# Nanobody mutations against an Imm1 family immunity protein

Target, from the Burkholderia cepacia complex: MNGKDCTSVVFSTDGETVFSARGGDDNRYVAFLAIATDDTFFTLIDPDKPDGECVDLVVGEQRGSYSMRQCVARATVIQAALHFCQFGKPDPSLNWQEG

Starting nanobody: QVQLQESGGGLVQAGDSLRLSCAASGRSIKNYGMGWFRQAPGKEREFVAASFVGIFYADSVKGRFTISRNNAKNTVYLQMNSLKPEDTAVYYCVALRPLDFLSITNESKYDYWGQGTQVTVSS

Predicted starting complex, target first:
């Protein structure tokens, strides 16, 4: 999984479902899971972070503004990625927001 | 299967503000990257702003334009402040499927386009 030298990871199950994580600045990652067949996606969130606070991150050479709730730790991303690789689904023990 | 309809364009003077709206139908926009491109006369279309996982702006509009969305109303907005004659263009509402946000500024990745609304900023 990503360290500071890698800004993104993408896993796909036969091109229908994708897990993607980006970031790495100060243990801040943005991750989501997308399902192509019904155009649905889930964003990994940290529910302990305040709603409405934002941080600027450079993701894939694009600077964007992200909610602090969308910024999760590397360990959380790794857990989500491992579950996705095994089951192709969001890890139910983690917090996801549709949209 | 997502239909997009822009409104709110018009003729304004430099320094004025305008708010563009984009009403979506067919599907909920909550799972789509939503954005705006613009095309000035004789120029290529260019990225303006997008809201997907994060919020993104072209350097030329950052600090002046604000993208927002209301998923309950299935609508996306572009608030344009401190307008300049260089902002004169047809503005297009666009939608991106959630499979890949690596190319948020690449117009060829957007599957759904509105018809466009004219914004003219006179000096």
């Amino acid at each position: 999984m990503n360290g500071k030298d890698c800004t993104s990871v993408v896993f796909s199950t036969d091109g229908e479902t994708v897990f993607s994580a980006r970031g790495g600045d100060d243990n801040r990652y943005v991750a989501f899971l997308a399902i192509a067949t019904d155009d649905t996606f889930f964003t990994l969130i940290d529910p302990d972070k305040p709603d409405g606070e934002c941080v600027d991150l450079v993701v894939g050479e694009q600077r964007g503004s992200y909610s602090m709730r969308q910024c999760v730790a590397r360990a959380t991303v790794i857990q989500a990625a491992l579950h996705f690789c095994q089951f192709g689904k969001p890890d139910p023990s983690l917090n996801w927001q549709e949209g | 299967q997502v239909q997009l309809q822009e409104s709110g364009g018009g003729l304004v003077q430099a320094g004025d503000s305008l708010r563009l709206s984009c009403a979506a139908s067919g599907r909920s926009i909550k799972n789509y990257g939503m954005g705006w491109f613009r095309q000035a006369p004789g120029k290529e279309r260019e990225f303006v702003a997008a809201s997907f996982v994060g919020i993104f702006y072209a350097d030329s509009v950052k600090g002046r334009f604000t993208i927002s969305r209301n998923n309950a109303k299935n609508t996306v907005y572009l608030q344009m402040n401190s307008l300049k004659p260089e902002d004169t263009a047809v503005y297009y509402c666009v939608a991106l499927r959630p499979l890949d946000f690596l190319s948020i500024t690449n117009e060829s990745k957007y599957d759904y386009w509105g018809q466009g609304t004219q914004v003219t900023v006179s000096s």

The site lay mainly on the target's β-strands. Nanobody CDR2 and CDR3 covered target Phe32, Phe41 and the Gln62–Tyr66 strand, while CDR1 met target Asp39 and Glu98. Numbering is sequential along each chain, rather than by an antibody scheme.

All structures and binding outcomes were computed, and none was measured. Each candidate was built on and compared with the template, the best design so far, and its mutations were kept only where stated.

## Candidate 1

For the Ile104 to Leu variant, predicted affinity improved, and it became the template. Both CDR3 residues packed against target Gln62 and made a backbone hydrogen bond to it, so these contacts did not explain the gain.

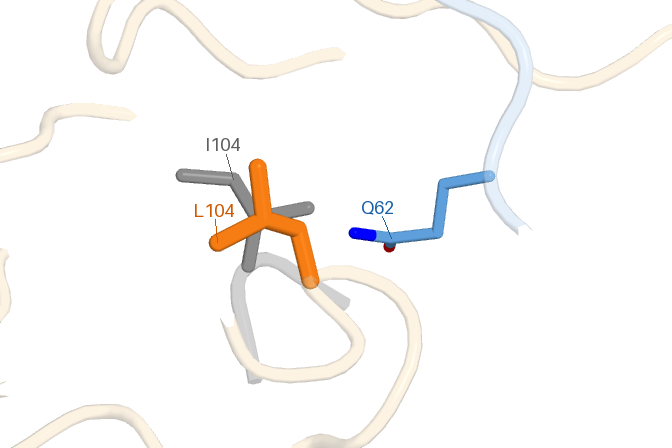
Ile104 to Leu beside target Gln62, with the old side chain gray, the new one orange and the target blue. Throughout, dashed lines are the polar contacts of just the one model drawn; only those that persist from model to model count as bonds in the text.

## Candidate 2

Pro98 to Ala, Leu99 to Lys and Ser103 to Gly, all in CDR3, yielded a much looser predicted binder. Alanine kept proline's contact with target Phe41 but lost Phe32, the other two positions remained peripheral, and the pose shifted. Greater loop flexibility may have contributed.

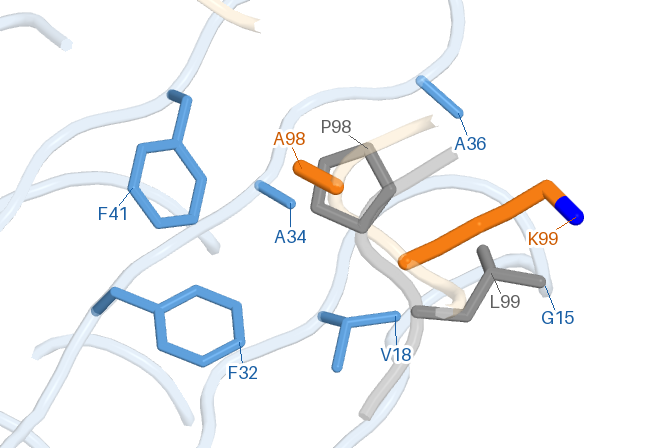
Pro98 to Ala and Leu99 to Lys near target Phe32, Ala34, Ala36 and Phe41.

## Candidate 3

With Lys30 to Leu, Val53 to Thr and Asp100 to Thr in place, the model roughly matched the template. Leu30 replaced a salt bridge to target Glu98 with packing. Thr53 retained target Phe32 and Phe41 but lost Val30 and Tyr66, and Thr100 gave up a salt bridge to target Arg22. Neither bridge appeared essential.

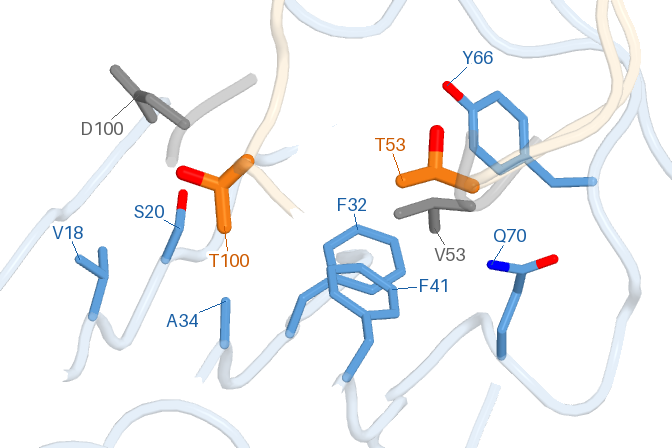
Val53 to Thr and Asp100 to Thr near target Ser20, Phe32, Phe41 and Tyr66.

## Candidate 4

Asp111 to Pro weakened predicted binding. Neither residue made steady contact with the target, suggesting an indirect effect through CDR3 shape. Nanobody Pro98 lost target Phe32, and Asp100 lost its hydrogen bond to target Ser20.

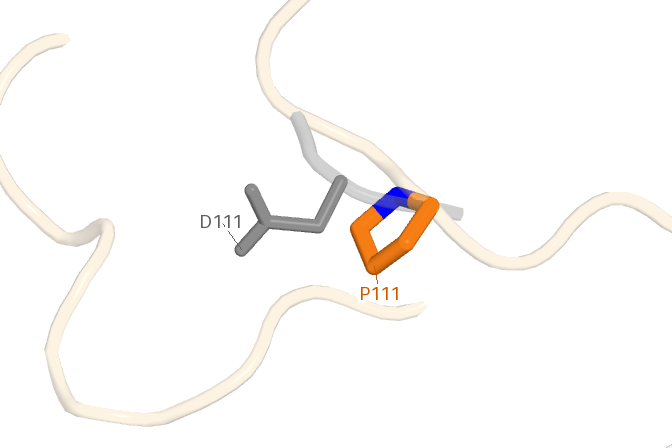
Asp111 to Pro, with no target residue close enough to draw.

## Candidate 5

Predicted binding with Asn31 to Ile improved, giving a new template. This CDR1 position lost its hydrogen bond to target Asp39 but still packed against Asp39 and Thr40, and now reached Ala36. Nanobody Pro98 also gained target Ala34. Covering these small nonpolar side chains probably outweighed the lost bond.

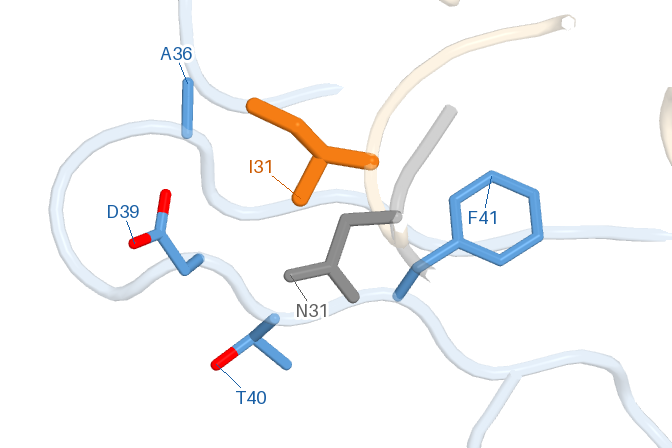
Asn31 to Ile near target Ala36, Asp39 and Thr40.

## Candidate 6

The computed effect of Val53 to Ile on binding was negative. Isoleucine added target Val30 and Phe41 to this CDR2 position's contacts with Phe32, Tyr66 and Gln70, but nanobody Pro98 lost target Ala34. The extra methyl group may have crowded a space that valine already filled.

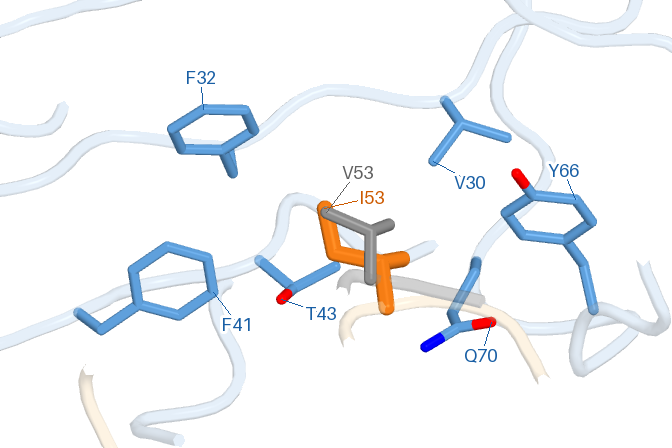
Val53 to Ile among target Val30, Phe32, Phe41 and Tyr66.

## Candidate 7

For the Arg27 to Asn variant, predicted affinity held steady. The shorter CDR1 side chain lost arginine's salt bridge to target Asp39 and hydrogen bond to the Ala36 backbone. Nanobody Ser28 bonded to target Asp39 instead, perhaps compensating.

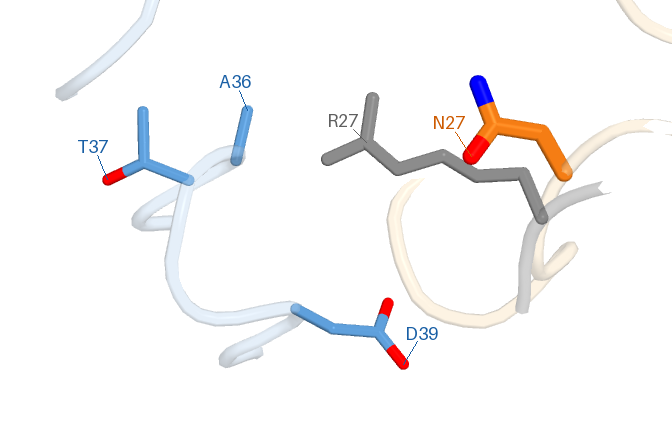
Arg27 to Asn near target Ala36 and Asp39.

## Candidate 8

Phe56 to Tyr, Leu102 to Asp and Ser103 to Gly yielded a binder predicted to equal the template. Tyr56 preserved packing along the target's Gln62–Tyr66 strand and added a hydrogen bond to Tyr66. Asp102 traded a backbone bond to target Gln62 for a salt bridge to Arg22, while position 103 remained marginal. Losses at nanobody Lys30 and Asp100 may have offset the gains.

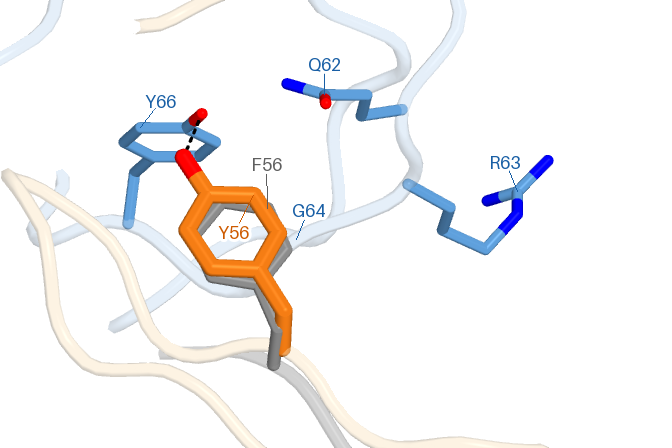
Phe56 to Tyr beside target Gln62, Arg63, Gly64 and Tyr66.

## Candidate 9

With Phe56 to Tyr, Leu99 to Tyr and Asp100 to Asn, modelled binding was about level with the template. Tyr56 again bonded to target Tyr66. Tyr99 packed against target Val10, Ser12 and Gly15, which leucine had at most grazed. Neutral Asn100 lost aspartate's contacts, including the salt bridge to target Arg22, possibly cancelling those additions.

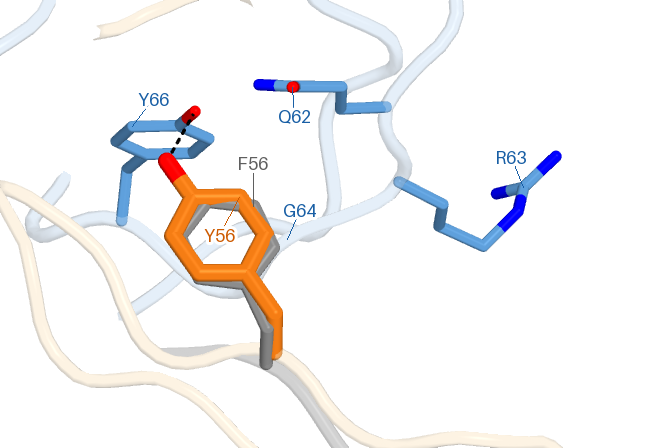
Phe56 to Tyr near target Arg63, Gly64 and Tyr66.

## Candidate 10

Val53 to Ile, Pro98 to Asp and Leu104 to Phe sharply weakened predicted binding. Ile53 repeated its broader packing, and Phe104 retained target Gln62. Asp98 lost proline's contacts with target Phe32 and Ala34. A carboxylate suits that nonpolar surface poorly, although its share of the decline was not isolated.

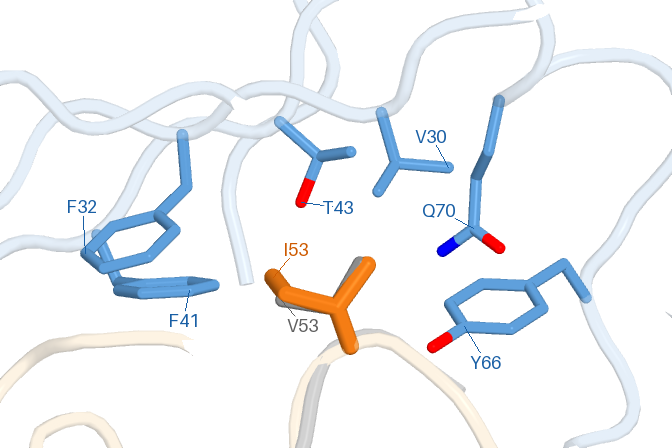
Val53 to Ile near target Val30, Phe32, Phe41 and Tyr66.

## Candidate 11

Predicted binding with Arg27 to Thr held. Like asparagine, threonine lost the links to target Ala36 and Asp39, and nanobody Ser28 again bonded to that aspartate. Arginine therefore seemed replaceable.

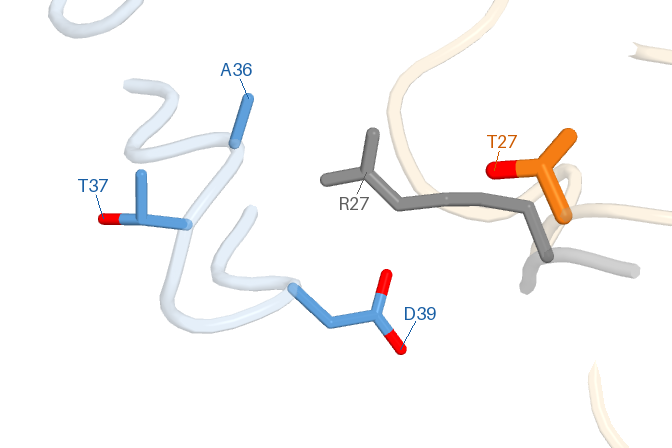
Arg27 to Thr beside target Ala36 and Asp39.

## Candidate 12

The computed effect of Leu104 to Phe was essentially flat. The ring preserved leucine's packing and backbone bond with target Gln62. This tolerance pointed to the other two mutations, or the combination, as the source of candidate 10's decline.

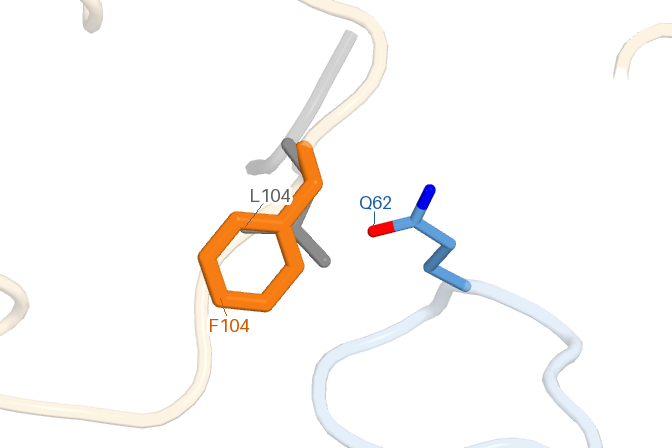
Leu104 to Phe beside target Gln62.

## Candidate 13

For the Gly54 to Asn variant, predicted affinity fell steeply. Glycine had only brushed target Ser65 and Tyr66, whereas asparagine bonded to the former's backbone and packed on the latter. However, its CDR2 neighbors Val53 and Phe56 lost target Tyr66 and Gly64, respectively, suggesting that the side chain disturbed the loop's fit.

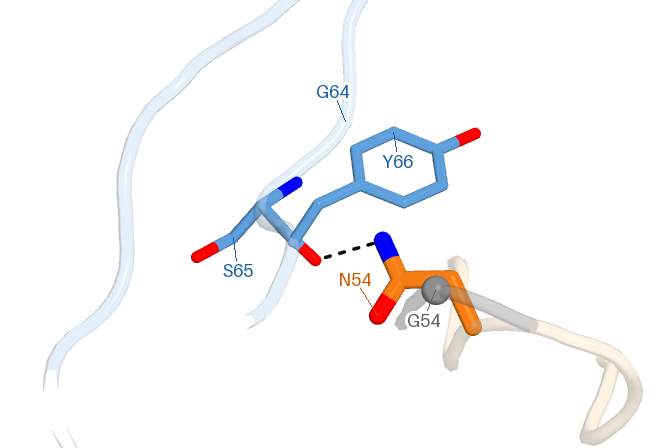
Gly54 to Asn near target Gly64, Ser65 and Tyr66.

## Candidate 14

Phe56 to Arg, Ser103 to Thr and Leu104 to His yielded a far weaker predicted binder. Arg56 hydrogen-bonded to target Tyr66 but kept packing only against Gln62. His104 lost target Gln62 altogether, and Thr103 remained marginal. Two polar replacements of hydrophobic residues probably loosened the hold on this strand.

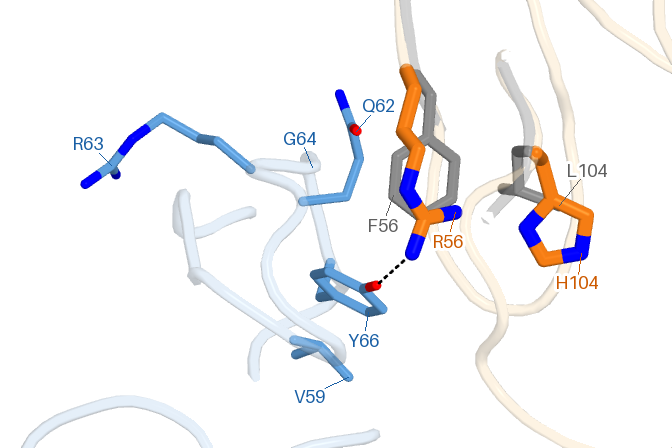
Phe56 to Arg and Leu104 to His near target Gln62, Arg63, Gly64 and Tyr66.

## Candidate 15

With Gly54 to Tyr in place, the model fell far short of the template. The ring reached target Gln62, Gly64 and Tyr66, but nanobody Ile55 lost its backbone pairing with target Ser65, and Phe56 again lost target Gly64. Glycine's small size or conformational freedom appeared to matter more than added contacts.

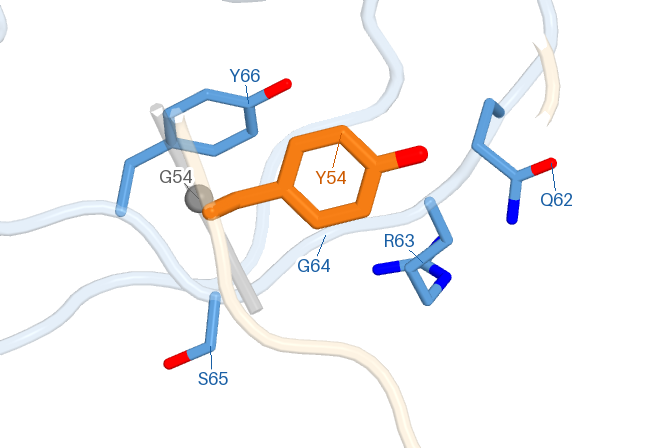
Gly54 to Tyr beside target Gln62, Gly64, Ser65 and Tyr66.

## Candidate 16

Gly54 to Lys, Ile55 to Tyr and Ser103 to Ala greatly weakened predicted binding. The complex could not be modelled reliably, leaving the new contacts unknown. The result fitted the sensitivity of position 54, although the other mutations could have contributed.

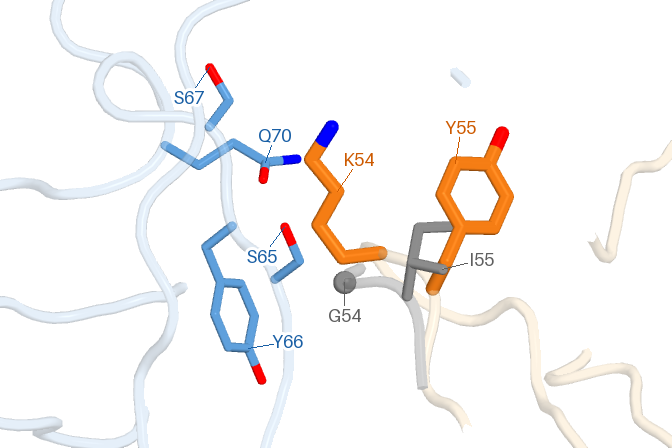
Gly54 to Lys and Ile55 to Tyr near target Ser65, Tyr66 and Gln70.

## Candidate 17

Predicted binding with Lys30 to Ala, Leu102 to Asp and Asp111 to Pro improved, and all three entered the template. Ala30 gave up the salt bridge to target Glu98. Asp102 formed one with target Arg22 as nanobody Asp100 lost its own, and Pro111 made no steady contact. Nanobody Arg27 and Ile31 newly reached target Glu16. No single mutation could be credited, and Pro111 alone had been unfavorable on an earlier template.

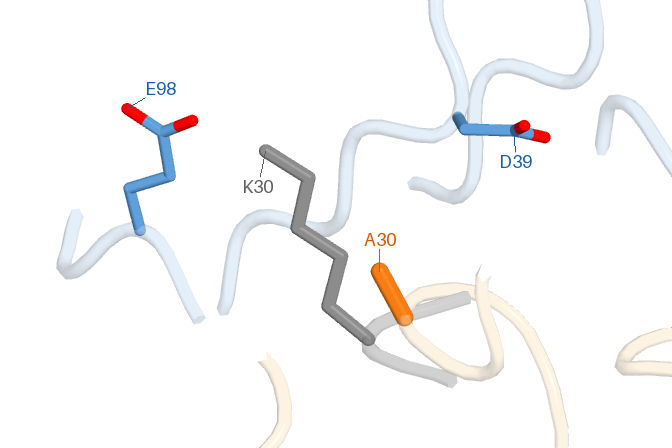
Lys30 to Ala near target Asp39 and Glu98.

## Candidate 18

The computed effect of Pro98 to Trp on binding was negative. Tryptophan kept target Val18 and Ala34 and added Ala36, but lost Glu16 and Phe32. Nanobody Arg27 and Ile31 also lost target Glu16, suggesting that the bulky ring displaced CDR1.

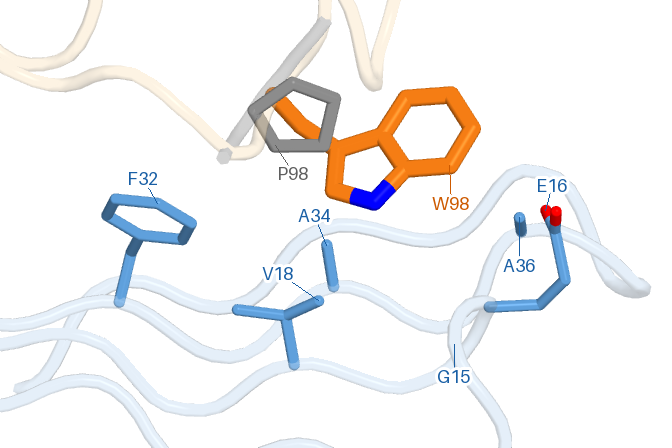
Pro98 to Trp among target Glu16, Val18, Phe32, Ala34 and Ala36.

## Final design

Candidate 17 was the best overall, with a confidently modelled interface and far better predicted binding than the start. It carried Lys30 to Ala, Asn31 to Ile, Leu102 to Asp, Ile104 to Leu and Asp111 to Pro.

Final nanobody: QVQLQESGGGLVQAGDSLRLSCAASGRSIAIYGMGWFRQAPGKEREFVAASFVGIFYADSVKGRFTISRNNAKNTVYLQMNSLKPEDTAVYYCVALRPLDFDSLTNESKYPYWGQGTQVTVSS

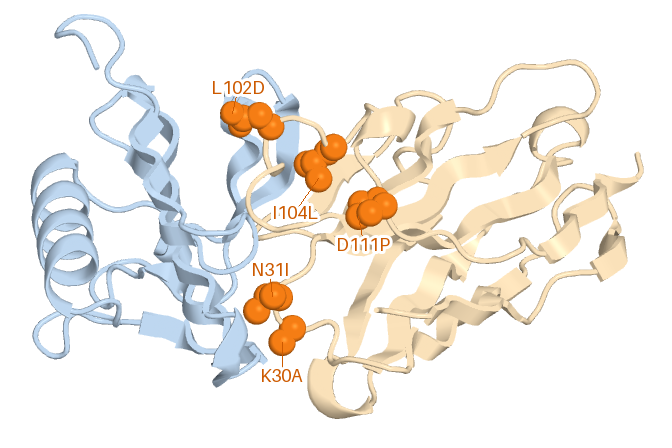
The final complex, with the target pale blue, the nanobody pale orange and mutated side chains as orange spheres.

## What the predictions favor

The predictions favored close-fitting hydrophobic cover of the target's strands: nanobody Ile31 over target Ala34 and Ala36, Pro98 against target Val18 and Phe32, and Phe52, Val53 and Phe101 around target Phe32. Along the target's Gln62–Tyr66 strand, they favored nanobody Gly54, backbone pairing through Ile55, an aromatic residue at 56, and leucine or phenylalanine at 104.

Charge pairs, such as nanobody Asp102 with target Arg22 and Arg27 with target Glu16 and Asp39, complemented this packing, but individual salt bridges often seemed dispensable. The predictions argued against replacing nanobody Gly54 or Pro98, enlarging Val53, or introducing polar residues at 56 and 104 together. Added contacts were a poor guide when neighboring residues lost theirs.